The target was a DUF1858 domain-containing protein from Bacteroidales. Its binding site was a largely helical surface that mixed nonpolar side chains with threonines and histidines.

Target sequence: MSINKYTPIHRVLTTYPQLIHRLVKRDSRYVSLINPVSTCTLGHCTTIESIAFTVGDDMETLLTYLKGEMEREDIQFKY

Starting design, an 88-residue minibinder: NALKELLKNGKLLIDEYKKTGRVNYETLIAVNYFLGEAGGEEALKVAASIYKFFKKQPSEEAAEAALSIKRSVRSMPDNELFEKFLKQ

Binder helix 2 lay across target His10, Leu13, Thr14, Ile20, His21, Ile34 and Pro36, while helix 4 met target Thr14, Thr15, Pro17 and Gln18. All structures and effects described here were computed, and none rests on a binding measurement. Each mutant carried binder substitutions made in the current lead, initially the starting design, and was compared with that lead.

## Mutant 1: Y33M/S72V

Binder Tyr33 lay against target Ile20, His21 and Ile34, its backbone hydrogen-bonded to His21, while binder Ser72 touched target Pro17. Changing them to methionine and valine gave a mutant that ranked far worse. No reliable complex was predicted. Loss of the aromatic ring was a plausible cause, but the two effects could not be separated.

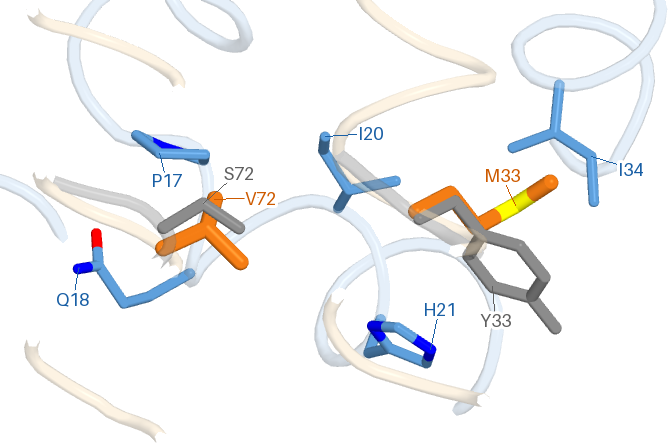
Y33M/S72V laid onto the earlier pose, with old side chains gray, new ones orange, and target Pro17, Gln18, Ile20, His21 and Ile34 blue. Dashes in these pictures mark polar contacts in a single prediction; only those that persist from model to model count as bonds in the text.

## Mutant 2: N24F/Y33F

Phenylalanine replaced both binder Tyr33 and Asn24, a loop residue that grazed target Ser38, Thr39 and Cys40. Binding was predicted to be weaker. Phe24 rested on target Thr39, and Phe33 kept the tyrosine's packing partners but lost the backbone hydrogen bond. The ring apparently sufficed for packing, and either substitution could have caused the decline.

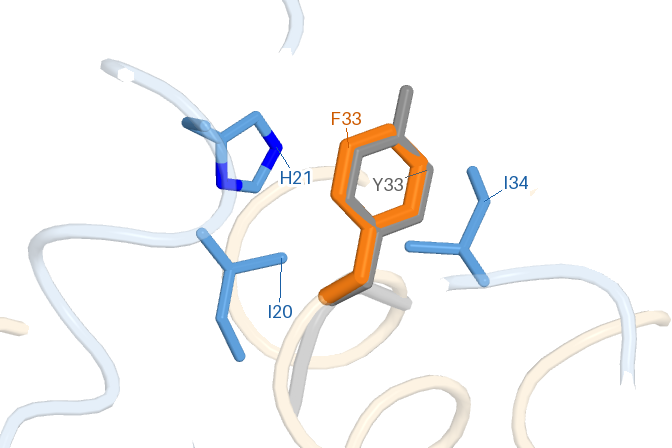
Y33F beside target Ile20, His21 and Ile34.

## Mutant 3: Y33N

Binder Tyr33 alone was changed, placing a small polar amide where its ring had covered target Ile20, His21 and Ile34. This mutant ranked far worse and could not be placed confidently on the target. Asparagine was probably too short and polar to bury the isoleucines.

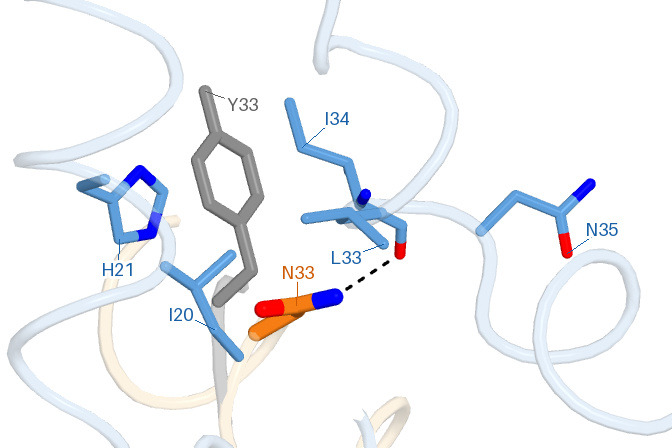
Y33N near target Ile20, His21, Leu33 and Ile34.

## Mutant 4: Y33E/R74L

Glutamate replaced binder Tyr33 over the same patch, and leucine replaced binder Arg74, which only brushed target Phe77. The pair ranked far worse, with no dependable binding mode. A charge facing nonpolar side chains was the likelier problem, although R74L was not tested alone.

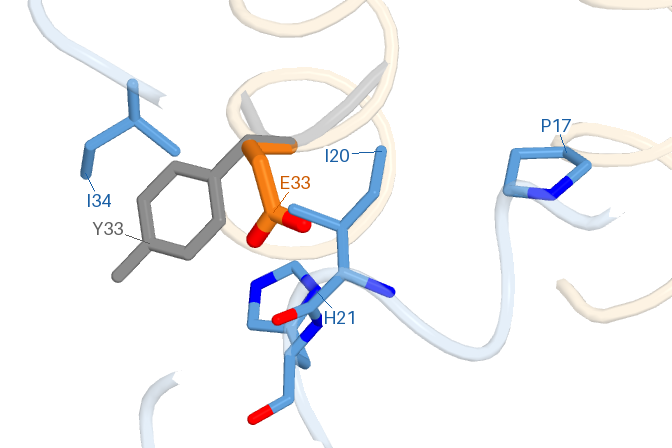
Y33E laid onto the earlier pose, with target Pro17, Ile20, His21 and Ile34.

## Mutant 5: R74K

Binder Arg74, at the fringe of target Phe77, became lysine, which preserved the positive charge. The ranking was essentially unchanged, and the substitution was not kept. Lys74 made no persistent contact, and binder Ser75 lost its hydrogen bond to target Gln18, suggesting that neither interaction mattered much.

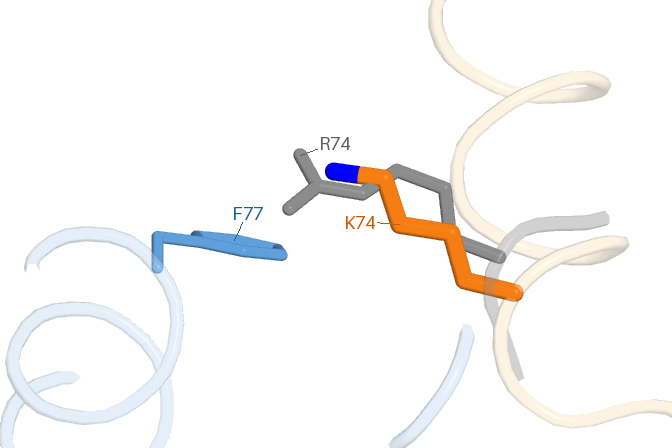
R74K with target Phe77.

## Mutant 6: R22I/L28W

Isoleucine replaced binder Arg22, a loop residue that skimmed target Thr41 and Leu42, and tryptophan replaced binder Leu28, which sat on target Thr14. The mutant was predicted to bind far more weakly.

Ile22 had no lasting contact, whereas Trp28 spread over target Leu13, Thr14, Pro17 and Ile20. Binder Ile29 shifted from target His10 toward Leu33 and Ile34, and binder Asn32 and Ser75 lost their contacts. The bulky indole may have displaced its neighbours, though its effect was not isolated.

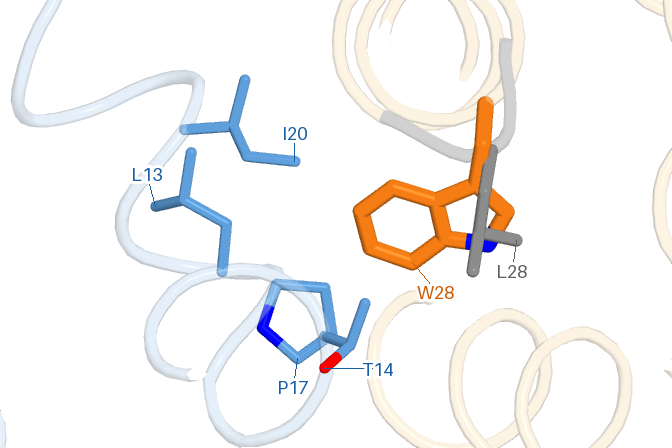
L28W with target Leu13, Thr14, Pro17 and Ile20.

## Mutant 7: E26L

Binder Glu26, early in helix 2 and in contact with target His10, Pro36 and Cys40, became leucine. The result ranked worse. Leu26 touched target Thr39 and Gly43 instead, and binder Ser75 lost its hydrogen bond. Leaving the original partners probably cost more than the new nonpolar contacts returned.

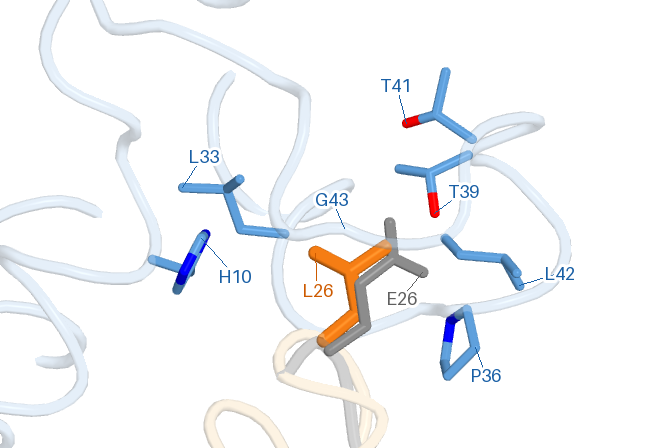
E26L among target His10, Pro36, Thr39 and Gly43.

## Mutant 8: L28P/N32G

Binder Leu28 and Asn32, which met target Thr14 and Pro17 respectively, became proline and glycine. This combination ranked far worse, and no convincing complex emerged. Both residues tend to destabilize the interior of a helix, so either may have disrupted helix 2 as well as removing packing.

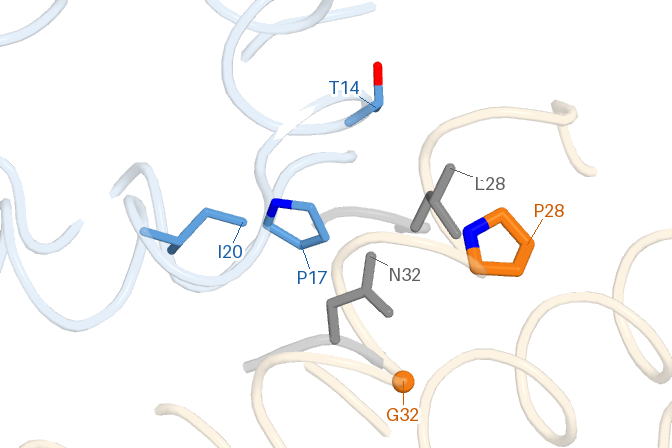
L28P/N32G near target Thr14, Pro17 and Ile20.

## Mutant 9: I29Y

Tyrosine replaced binder Ile29, which nestled among target His10, Leu13, Thr14 and Ile20. The mutant ranked far worse, and its position on the target was uncertain. The hollow was probably too small for a phenol ring.

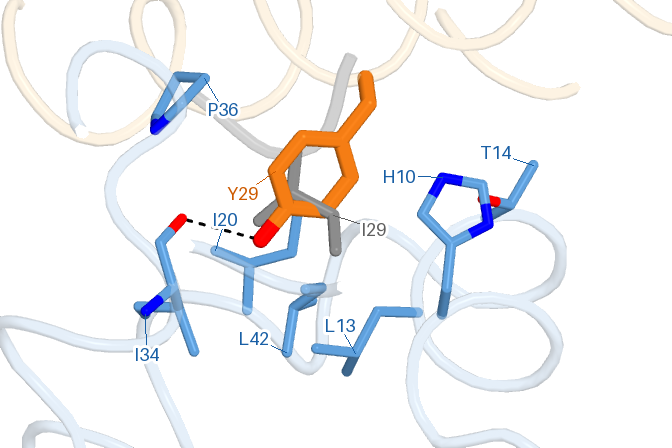
I29Y with target His10, Leu13, Thr14 and Ile20.

## Mutant 10: N24S

Binder Asn24, in marginal contact with target Ser38, Thr39 and Cys40, was shortened to serine. Weaker binding was predicted. Ser24 had no consistent partner on the target, but losing such light contacts did not readily explain the result.

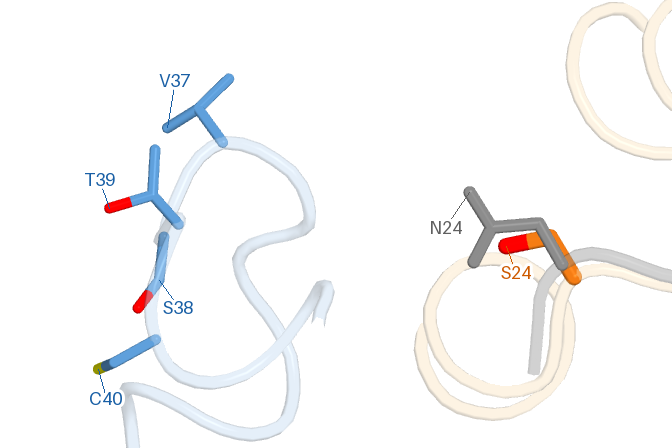
N24S beside target Val37, Ser38, Thr39 and Cys40.

## Mutant 11: E26P/R71K

Proline replaced binder Glu26, next to target His10, Pro36 and Cys40. Lysine replaced binder Arg71, which lay on target Thr15 and Pro17 and hydrogen-bonded to the Thr15 backbone and, through its own backbone, to target Gln18. The mutant ranked better and became the current lead.

Pro26 only lightly touched target Leu33, Pro36 and Cys40, while Lys71 kept the Thr15 bond and the Pro17 contact. Binder Ser68 gained packing against target Thr14, and the bonds to Gln18 disappeared. Proline suits the first turn of a helix and may have steadied helix 2, but neither substitution could be credited alone.

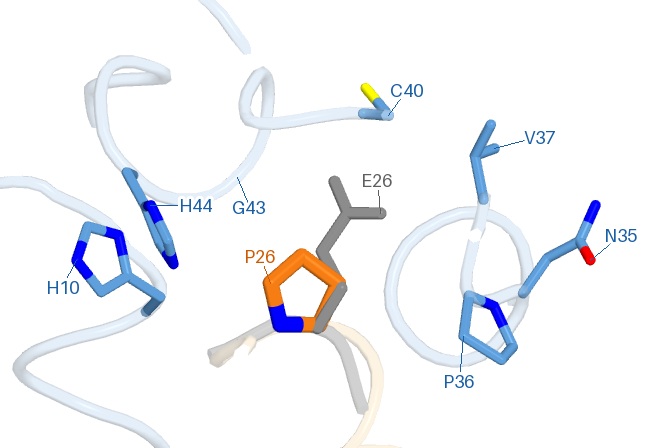
E26P with target His10, Pro36 and Cys40.

## Mutant 12: T27W

Binder Thr27, which scarcely reached target Pro36, was enlarged to tryptophan. The mutant ranked level with the current lead and was not carried forward. Trp27 did lie against Pro36, but this contact was probably too peripheral to add much.

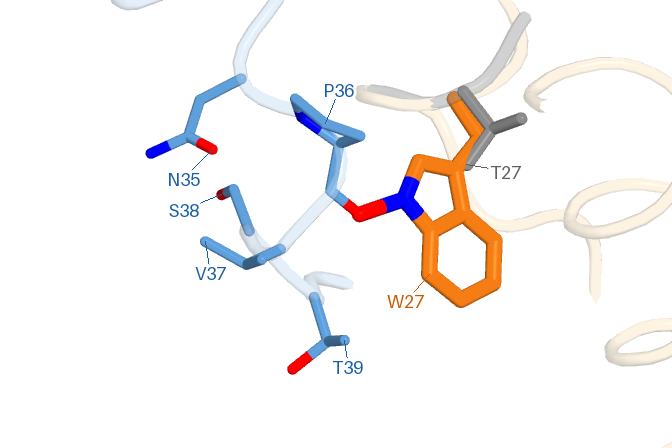
T27W near target Asn35, Pro36 and Thr39.

## Mutant 13: K71F

Phenylalanine replaced binder Lys71, which bonded to the target Thr15 backbone and touched Pro17. Predicted binding weakened. Phe71 still met Pro17, and binder Arg74 gained contact with target Phe77, but the hydrogen bond was gone. The position seemed to favor a donor, which both arginine and lysine supplied.

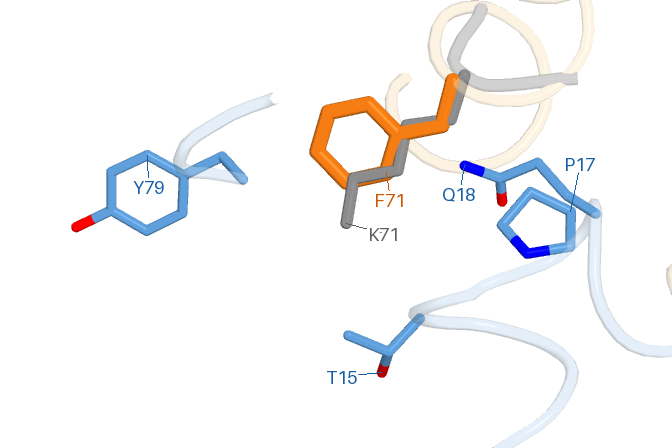
K71F with target Thr15, Pro17, Gln18 and Tyr79.

## Mutant 14: S68N

Binder Ser68, which sat against target Thr14 and hydrogen-bonded to its backbone, became asparagine. The mutant ranked far worse. Asn68 kept the bond but leaned on target Pro17, and binder Tyr33 lost its backbone bond to target His21. New contacts, including a salt bridge from binder Glu37 to target Lys25, did not compensate. The longer side chain may have shifted the binder's seating.

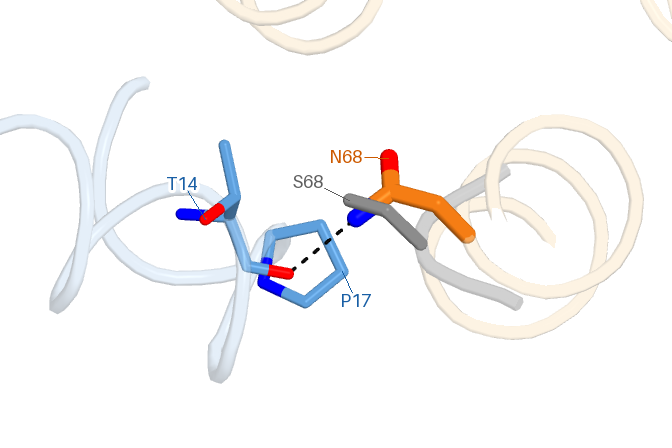
S68N beside target Thr14 and Pro17.

## Mutant 15: E16D

Binder Glu16, in helix 1 and without a regular target contact, was shortened to aspartate. Predicted binding stayed about the same, and the current lead was retained. Asp16 also stayed clear of the target, which probably explained the neutral result.

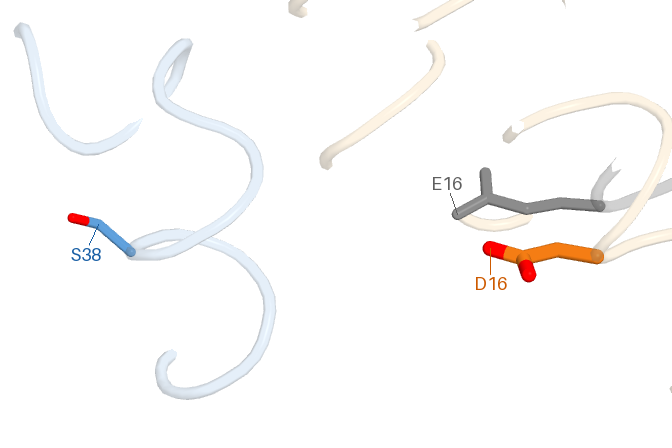
E16D with target Ser38.

## Mutant 16: Y25P

Proline replaced binder Tyr25, which began helix 2 and touched target Thr14 in the current lead. This mutant was predicted to bind more tightly and took over as the current lead. Pro25 rested on target His10 and Cys45, while binder Ser68 lost its packing against Thr14. A compact, rigid ring may have both fitted this edge of the site and ordered the start of the helix.

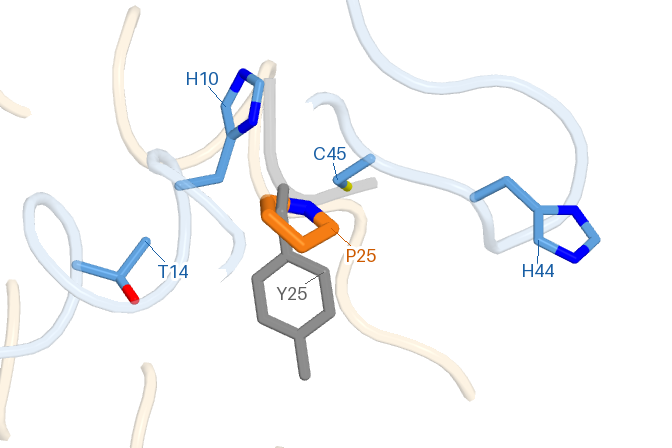
Y25P with target His10, Thr14, His44 and Cys45.

## Mutant 17: I29R

Binder Ile29, still seated among target His10, Leu13, Thr14 and Ile20, became arginine. The mutant ranked far worse, with no trustworthy bound structure. A long, charged side chain probably could neither fit nor stay solvated in this largely nonpolar hollow.

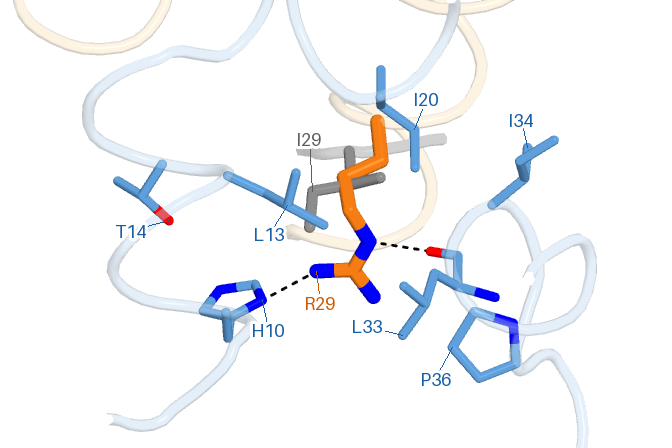
I29R among target His10, Leu13, Thr14 and Ile20.

## Mutant 18: F34Y

Binder Phe34, which leaned on target Ile34, gained a hydroxyl as tyrosine. The ranking hardly moved, so phenylalanine was kept. Tyr34 only grazed the isoleucine, while binder Leu12 and Thr27 reached target Pro36, and binder Pro25 reached target Cys40. These gains and losses may have cancelled.

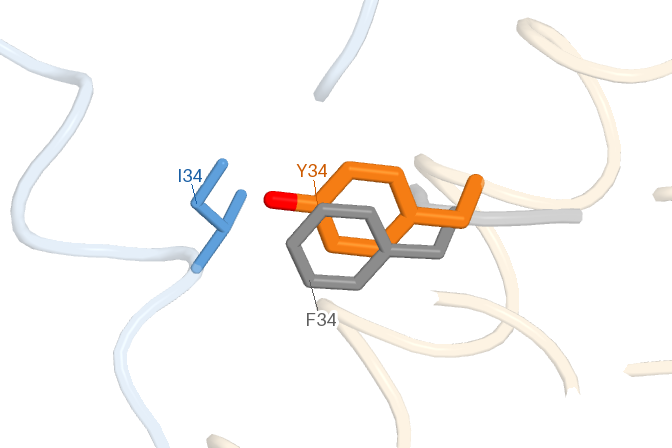
F34Y beside target Ile34.

## Mutant 19: I29V

Valine shortened binder Ile29 by one carbon where it met target His10, Leu13, Thr14 and Ile20. The mutant ranked better, and the substitution was kept. Val29 retained His10, Leu13 and Ile20 but no longer touched Thr14. Taken with the tyrosine and arginine results, this suggested a tight hollow suited to a small, branched, nonpolar residue.

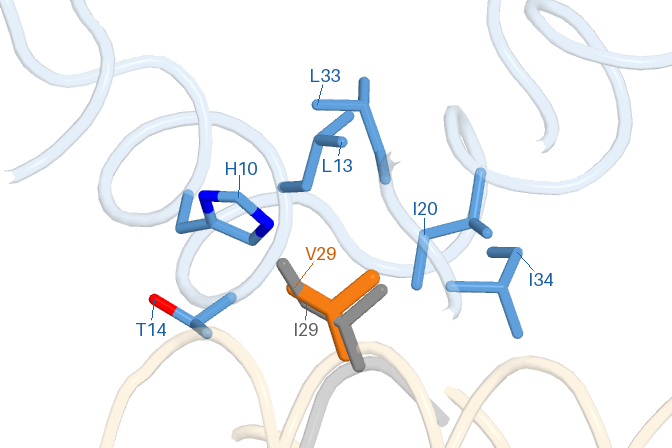
I29V with target His10, Leu13, Thr14 and Ile20.

## The final design and the target's preferences

The best design overall was mutant 19, which carried Y25P/E26P/I29V/R71K. It ranked far better than the starting design, and its interface was predicted with confidence.

Final sequence: NALKELLKNGKLLIDEYKKTGRVNPPTLVAVNYFLGEAGGEEALKVAASIYKFFKKQPSEEAAEAALSIKKSVRSMPDNELFEKFLKQ

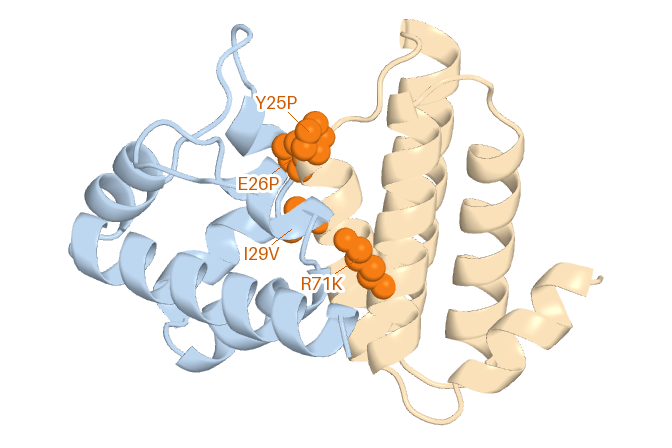
The final complex, with the target pale blue, the binder pale orange and side chains that differ from the start as orange spheres.

The predictions favored an interface centred on binder helix 2. Position 29 called for a small nonpolar side chain against target His10, Leu13 and Ile20, with valine preferred to isoleucine. Position 33 did best with tyrosine covering target Ile20, His21 and Ile34. Proline was favored at binder position 25, as was proline at 26 when introduced together with Lys71. On helix 4, the preferred residues hydrogen-bonded to the target backbone: a small serine at 68 for Thr14, and a long donor such as lysine at 71 for Thr15.

The predictions disfavored bulk or charge at binder position 29, non-aromatic residues at 33, leucine at 26, asparagine at 68, phenylalanine at 71 and replacement of Asn24. Paired substitutions also argued against tryptophan at 28 and helix-breaking residues within helix 2. Additional contacts did not by themselves improve predicted binding, and the target appeared to reward a close fit more than larger side chains.